Nanobody replacements against a bacterial DUF4242 domain-containing protein

A loop histidine, able both to hydrogen bond and to offer a flat ring for packing, marks the modelled binding site on this bacterial DUF4242 domain-containing protein. Around it lie hydrophobic loop residues and helices rich in charged side chains.

Target sequence: MKKYLIKREMPGISQTPQDKLEEAGKNSESVLVEMRSEGKGINQVQSYIAGDCIFCVYQADSTELIHEHGERSHFPVTEISEISDVVEHDTSGQ

Starting nanobody: EVQLVESGGRLVRTGGSLRLSCAASGLTSSNYAASWFRQAPGKEREVVADILMSGPSEWHADFVKGRFTISRDNAKNTVYLQMNSLKPEDTAVYYCARGRYFLPGAYDHWGQGTQVTVSS

In silico complex, binder last:
Amino acid sequence: MKKYLIKREMPGISQTPQDKLEEAGKNSESVLVEMRSEGKGINQVQSYIAGDCIFCVYQADSTELIHEHGERSHFPVTEISEISDVVEHDTSGQ
Amino acid sequence: EVQLVESGGRLVRTGGSLRLSCAASGLTSSNYAASWFRQAPGKEREVVADILMSGPSEWHADFVKGRFTISRDNAKNTVYLQMNSLKPEDTAVYYCARGRYFLPGAYDHWGQGTQVTVSS
Repeated sequence: MKKYLIKREMPGISQTPQDKLEEAGKNSESVLVEMRSEGKGINQVQSYIAGDCIFCVYQADSTELIHEHGERSHFPVTEISEISDVVEHDTSGQ
Repeated sequence: EVQLVESGGRLVRTGGSLRLSCAASGLTSSNYAASWFRQAPGKEREVVADILMSGPSEWHADFVKGRFTISRDNAKNTVYLQMNSLKPEDTAVYYCARGRYFLPGAYDHWGQGTQVTVSS
């Protein structure tokens, strides 16, 4: 299953109360559960709220599933990029 | 043309109750979030409650939890705000709004507002 970076432009998102973010996350996950019960391969991995955007990492069998999730859960899908690699610097030096 | 019309705002005593209504016309889909906002004199507009028109999700601001309840009737394309245990600080113009997303973002449509005044 490929990994994707999803940009969601949502002006004001960084000022959203934490309990509203949690409720939105429950809605998003309930849609993913329904999609998986329909035989669709899609999982949320992690989401970052930064500035006026949410950046999500998802695993999915296709980008069409990412768009379907966005429509069913009422989240924008501004950009989708396939994640080819993860690079970390070795920070164990002095 | 989409129109949102609020109604039900009036003068009530502290401890009283009101129900506000927001009827929508001209919408082609119920795939919207609906919100109640309020604006008191000299203050910024603030969100009171949100609801998805197509799902079970709803949210209420902490300052109204346990007192206000958002609800919907999709057959009438109408959103309600039941306000109980009203306080003078609830005095404001209340607006309904519709947007595509449950989380903050652009709101596509706004009503004209309805005045709620809570007397001591």

Every structure and outcome here is a prediction, with no laboratory measurement behind it. Numbering runs sequentially along each chain and follows no antibody scheme. Each mutant is made from, and compared with, the best nanobody so far, called the incumbent.

What does p.Phe102Tyr, in the binder's CDR3 loop, do to the starting design? Predicted affinity is lower. Phe102 rests against target Lys20, Glu23 and Ala24, with a backbone hydrogen bond to Lys20. Tyrosine adds only a hydroxyl, but the mutant cannot be placed reliably on the target, so contacts do not explain the loss.

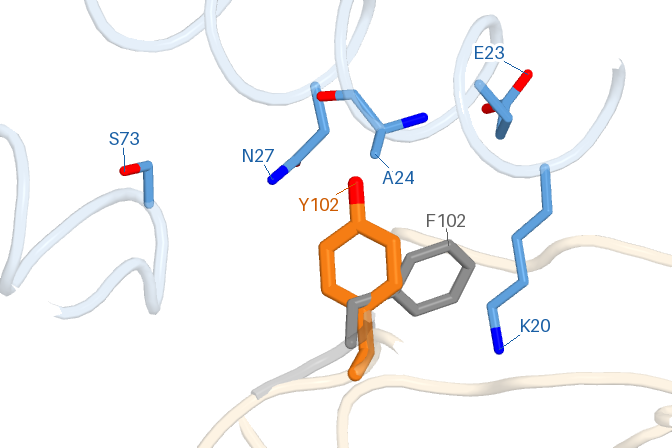
The p.Phe102Tyr site, with the old side chain gray, the new one orange, and target Lys20, Glu23, Ala24, Asn27 and Ser73 blue. Only one of the repeated predictions is pictured each time, with dashes for its possible hydrogen bonds; the text counts only contacts that most of the models share.

How does p.Leu52His in CDR2 fare together with p.Gly105Lys in CDR3? The pair underperforms badly in silico. Leu52 lies against target His74, while Gly105 only grazes target Pro11. The mutant has no dependable binding geometry; either added polarity at 52 or bulk and charge at 105 could be responsible.

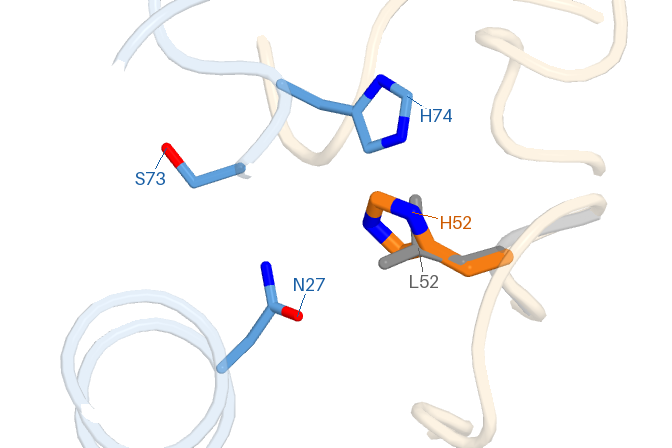
The p.Leu52His site, overlaid on the earlier pose, with target Asn27, Ser73 and His74.

What follows from p.Tyr101Ile in CDR3? Predicted affinity is much lower. Tyr101 spreads across target His74, Phe75 and Pro76, a ring-rich patch that a shorter, branched side chain probably cannot cover. The isoleucine's own contacts remain uncertain.

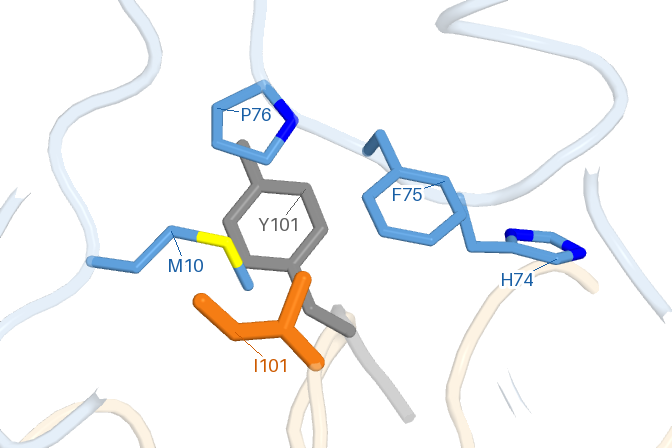
The p.Tyr101Ile mutant, overlaid on the earlier pose, with target His74, Phe75 and Pro76.

How does p.Trp59Met in CDR2 compare with the incumbent? It underperforms in silico by a wide margin. Trp59 contacts target Pro17, Asp19 and Lys20 and hydrogen bonds to Asp19. No trustworthy pose emerges for the mutant, but methionine lacks both the broad ring and its hydrogen bond donor, a plausible cause.

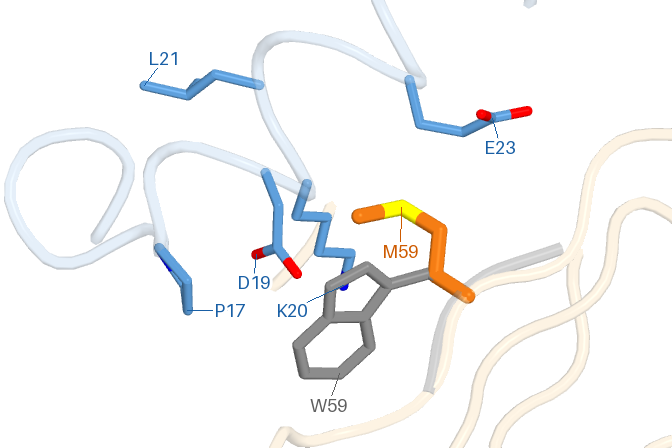
The p.Trp59Met mutant, overlaid on the earlier pose, with target Pro17, Asp19 and Lys20.

What is the effect of p.Gly55Arg in CDR2? Predicted affinity is much higher, and this mutant becomes the incumbent. Glycine has no lasting contact, whereas arginine hydrogen bonds to target Asn27 and Ser30, lies against Val31 and forms a salt bridge with Glu34. Its long stem and positive tip appear to recruit more of the target helix. Nearby, binder Ser57 settles against target Asn27, although binder Phe102 lets go of target Lys20.

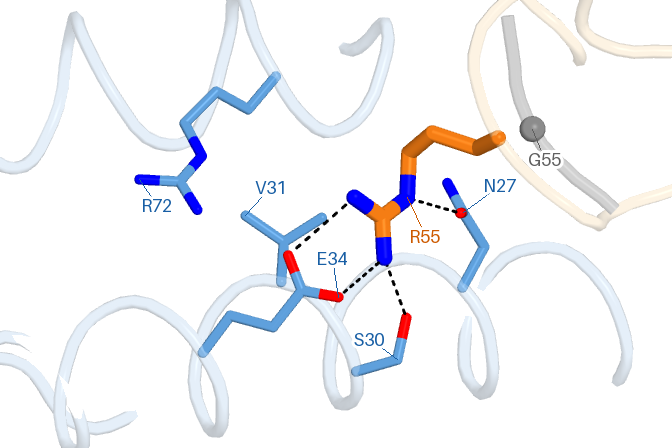
The p.Gly55Arg site with target Asn27, Ser30, Val31 and Glu34.

Where does p.Pro104Leu in CDR3 leave predicted affinity? It is lower. Pro104 now touches target Gly12, Ile13 and Thr16, while leucine meets Met10 instead. Binder Leu103 also loses target Ile13, suggesting that the bulkier side chain disturbs its neighbour's seating.

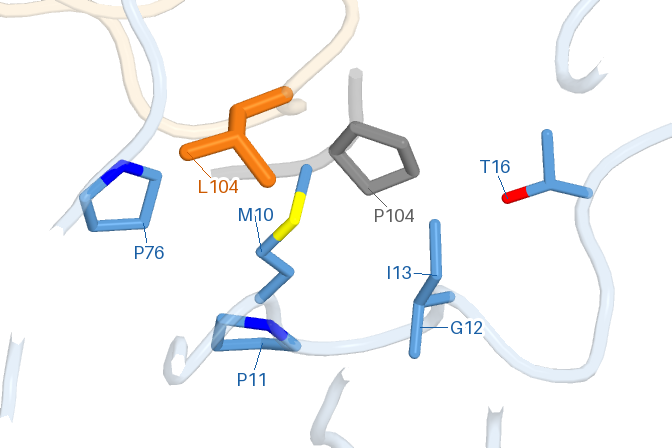
The p.Pro104Leu site with target Met10, Gly12, Ile13 and Thr16.

What happens when p.Ser54Asp in CDR2 accompanies p.Phe102Trp? This mutant outperforms the incumbent in silico, and both replacements are carried forward. Asp54 keeps serine's hydrogen bond to target His74. Trp102 retains target Glu23 and Ala24, extends to Asn27 and gains a backbone-to-backbone hydrogen bond with His74. The larger ring may fit better between helix and loop, but neither replacement can be credited alone.

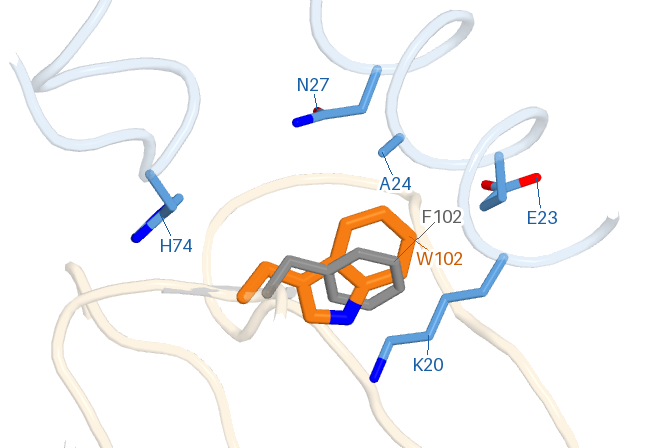
The p.Phe102Trp site with target Glu23, Ala24, Asn27 and His74.

How does the isomer swap p.Leu52Ile turn out? It underperforms in silico. Leucine sits against target His74, whereas isoleucine merely brushes His74 and Asn27. Since size and hydrophobicity hardly change, branching closer to the backbone probably spoils the fit.

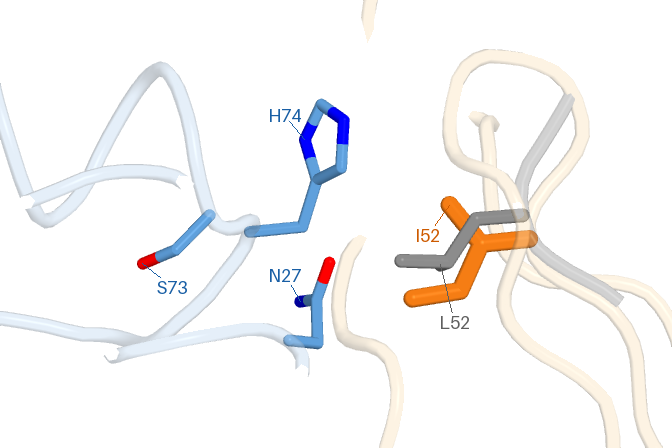
The p.Leu52Ile site with target Asn27, Ser73 and His74.

What comes of combining p.Arg55Gly with p.Trp102Ile? Predicted affinity is far lower. Glycine gives up arginine's hold on target Asn27, Ser30, Val31 and Glu34. Ile102 makes a backbone hydrogen bond to target Lys20 but loses tryptophan's packing and its backbone link to His74. Both positions shed contacts, so their shares of the loss cannot be separated.

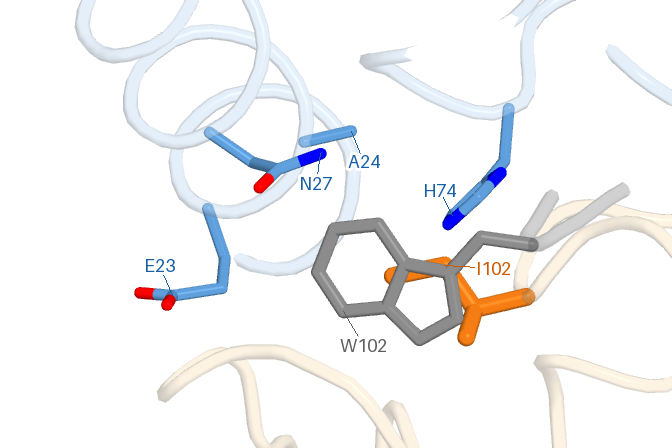
The p.Trp102Ile site with target Glu23, Ala24, Asn27 and His74.

How does p.Leu52Gln measure up? In silico, it underperforms the incumbent. Leucine's packing against target His74 gives way to glancing contact with Asn27, Ser73 and His74, and binder Trp102 loses its backbone bond to that histidine. Taken with the isoleucine result, this suggests that both leucine's shape and its nonpolar character matter.

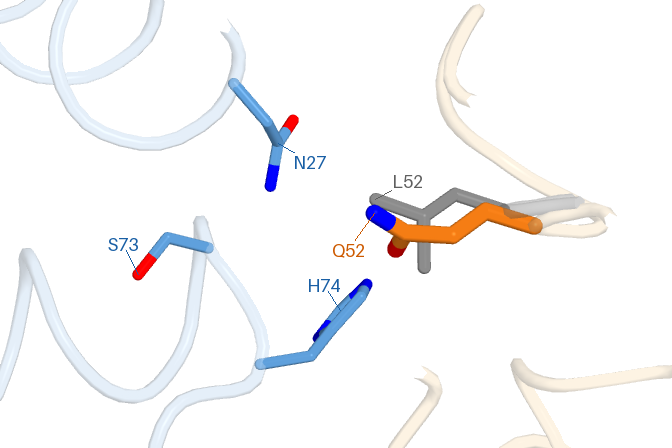
The p.Leu52Gln site with target Asn27, Ser73 and His74.

What does p.Tyr101Leu bring? Predicted affinity is much lower. Leucine keeps target His74 and Phe75 but misses Pro76. Binder Leu52 and Trp102 lose their His74 interactions, and new ones from binder Arg100 apparently do not compensate. With isoleucine also faring poorly, tyrosine's broad aromatic side chain seems important for organising this patch.

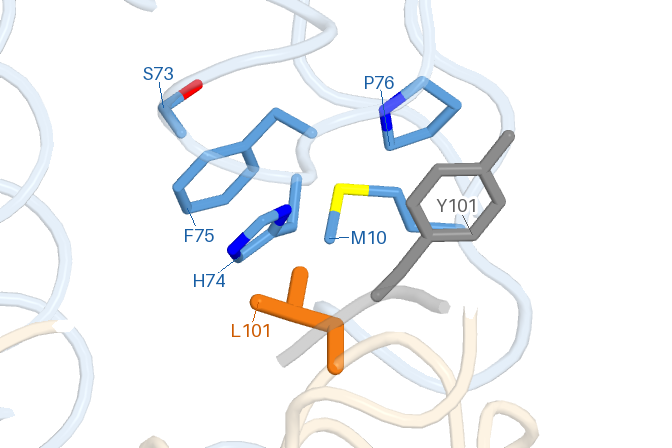
The p.Tyr101Leu site with target His74, Phe75 and Pro76.

Which way does p.Pro104Ser move the design? The mutant outperforms the incumbent in silico and takes its place. Proline, by now resting only on target Gly12, yields to a serine that skims Met10 and Pro11. The gains lie elsewhere: binder Tyr101 hydrogen bonds to target Glu71, and binder Trp102 reaches target Phe75. A small, less constrained residue may let CDR3 settle in a way that bulky leucine does not.

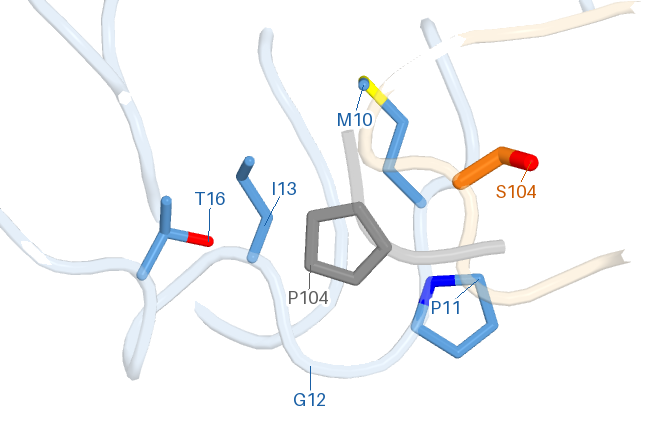
The p.Pro104Ser site with target Met10, Pro11 and Gly12.

What does p.Arg55Gly do on its own? It underperforms heavily in silico. The contacts with target Asn27, Ser30, Val31 and Glu34 vanish. In CDR3, Arg100 loses a backbone hydrogen bond with target His74, Tyr101 its bond to Glu71, and Trp102 its contact with Asn27. Arginine therefore seems to steady the interface beyond its own partners.

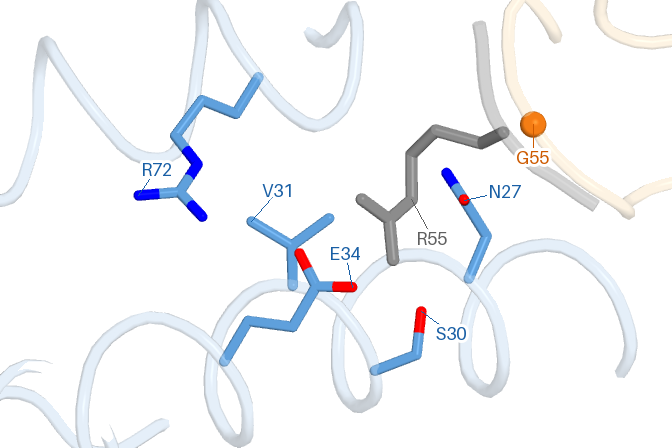
The p.Arg55Gly site with target Asn27, Ser30, Val31 and Glu34.

How do p.Arg55Glu and p.Glu58Gln, both in CDR2, fare together? Predicted affinity is far lower. Glu55 scarcely reaches target Asn27 and Arg72, and its negative charge cannot replace arginine's salt bridge to Glu34. Binder position 58 only grazes target Glu23 before and after, so the charge reversal is the likelier cause, though it is not tested alone.

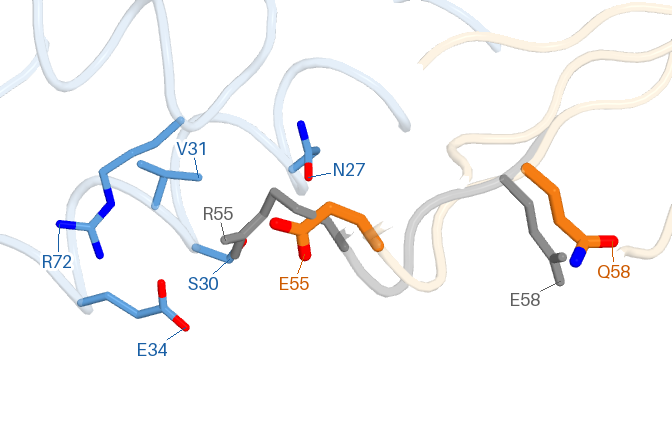
The p.Arg55Glu and p.Glu58Gln sites with target Asn27, Glu34 and Arg72.

What results from p.Arg55Gly paired with p.Leu103Gly in CDR3? The mutant greatly underperforms in silico. Arginine's contacts disappear again. Leu103 nestles among target Met10, Ile13, Lys20, Ala24 and Phe75, while glycine retains only faint contact with Met10 and Lys20. Emptying that largely hydrophobic pocket looks costly, but removing arginine alone already causes a large drop, leaving leucine's contribution unresolved.

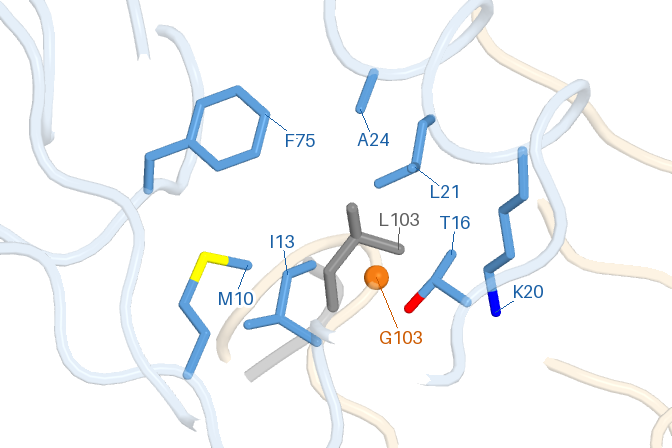
The p.Leu103Gly site with target Met10, Ile13, Lys20, Ala24 and Phe75.

What difference does p.Asn31Glu in CDR1 make? Predicted affinity is lower. Binder Asn31 lightly touches target Glu71 and His74, whereas glutamate finds no stable partner. The hydrogen bonds from binder Arg100 to target His74 and from binder Tyr101 to target Glu71 also go, so the cost may be indirect.

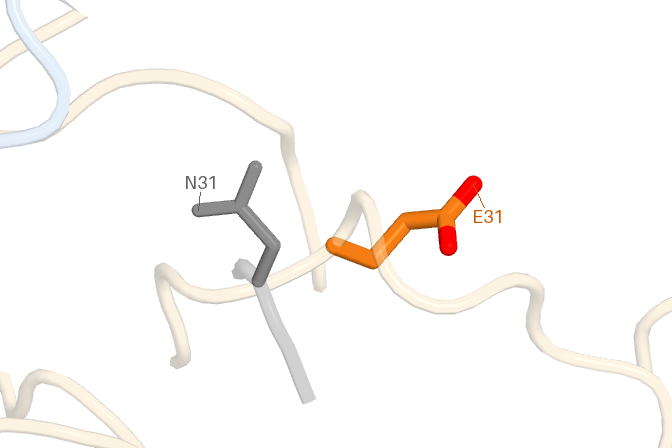
The p.Asn31Glu site, with the old binder overlaid on the new pose and no target residue near enough to draw.

And how does p.Asn31Tyr compare with the incumbent? It underperforms in silico. Tyrosine likewise makes no persistent contact, the same hydrogen bonds disappear, and binder Arg100 also loses its salt bridge to target Glu71. Because a charged and a neutral residue both fall short, greater size is a more plausible shared cause than charge.

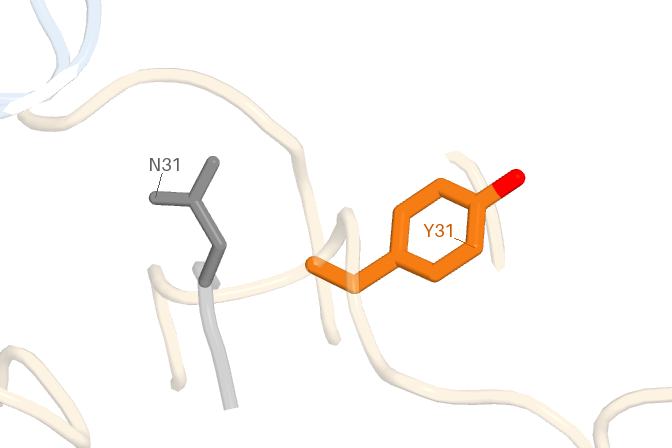
The p.Asn31Tyr site, with the old binder overlaid on the new pose and no target residue within drawing range.

What is the outcome of p.Asp50Ser in CDR2? Predicted affinity is much lower. The salt bridge to target Lys20 becomes a hydrogen bond, and binder Trp102 trades its Asn27 and His74 interactions for a backbone bond to Lys20. A neutral hydroxyl appears to be a poor substitute for a negative charge opposite this lysine.

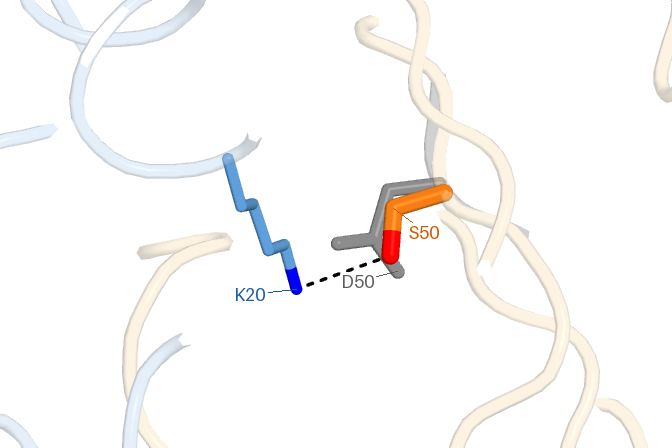
The p.Asp50Ser site with target Lys20.

How does the design respond to p.Arg55Leu? It underperforms sharply in silico, and its placement on the target is uncertain. Leucine might mimic arginine's nonpolar contact with target Val31, but it cannot supply the hydrogen bonds to Asn27 and Ser30 or the salt bridge to Glu34. Alongside glycine and glutamate, it suggests that this position needs reach and a positive, hydrogen-bonding tip.

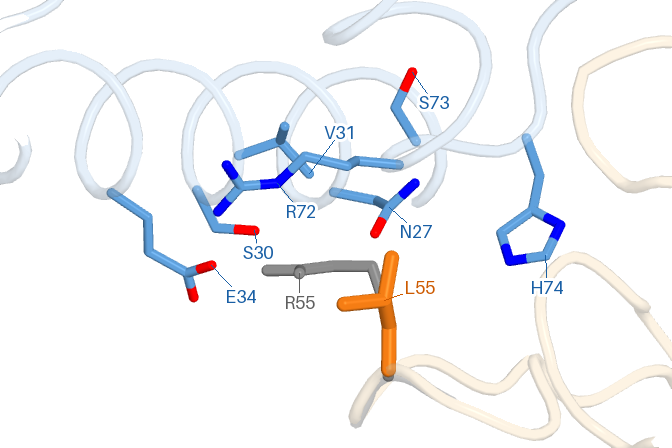
The p.Arg55Leu mutant, overlaid on the earlier pose, with target Asn27, Ser30, Val31 and Glu34.

The best design overall carries p.Ser54Asp, p.Gly55Arg, p.Phe102Trp and p.Pro104Ser. Its predicted affinity is much higher than the starting nanobody's, and its interface is modelled with confidence.

Final nanobody: EVQLVESGGRLVRTGGSLRLSCAASGLTSSNYAASWFRQAPGKEREVVADILMDRPSEWHADFVKGRFTISRDNAKNTVYLQMNSLKPEDTAVYYCARGRYWLSGAYDHWGQGTQVTVSS

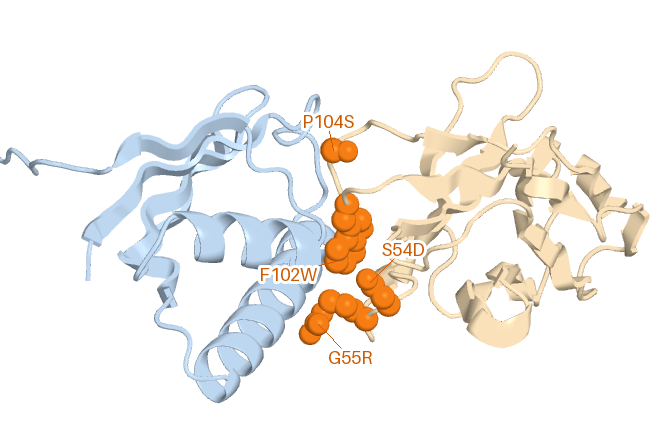
The final complex, with the target pale blue, the binder pale orange and side chains that differ from the start as orange spheres.

Against this target, the predictions favor complementary charges along the helix: binder Arg55 facing target Glu34, the largest gain seen, and binder Asp50 facing target Lys20. They also favor Trp59, whose ring covers target Asp19 and Lys20. Salt bridges from binder Lys65 to target Asp19 and from binder Arg100 to target Glu71 appear in the model but are untested.

Around target His74 and Phe75, the predictions favor shaped, largely nonpolar packing from binder Leu52 and aromatic Tyr101. Trp102 and hydrogen-bonding Asp54 are supported as a pair, and Leu103 fills the adjoining hydrophobic pocket, though its value is never isolated. At the binder's rim, compact polar Ser104 and Asn31 do best.

The replacements to avoid, by these predictions, are those that remove the charge at binder position 50 or 55, trade the rings at 59 or 101 for aliphatic chains, reshape Leu52, put tyrosine at 102, or add bulk at 31 or 104.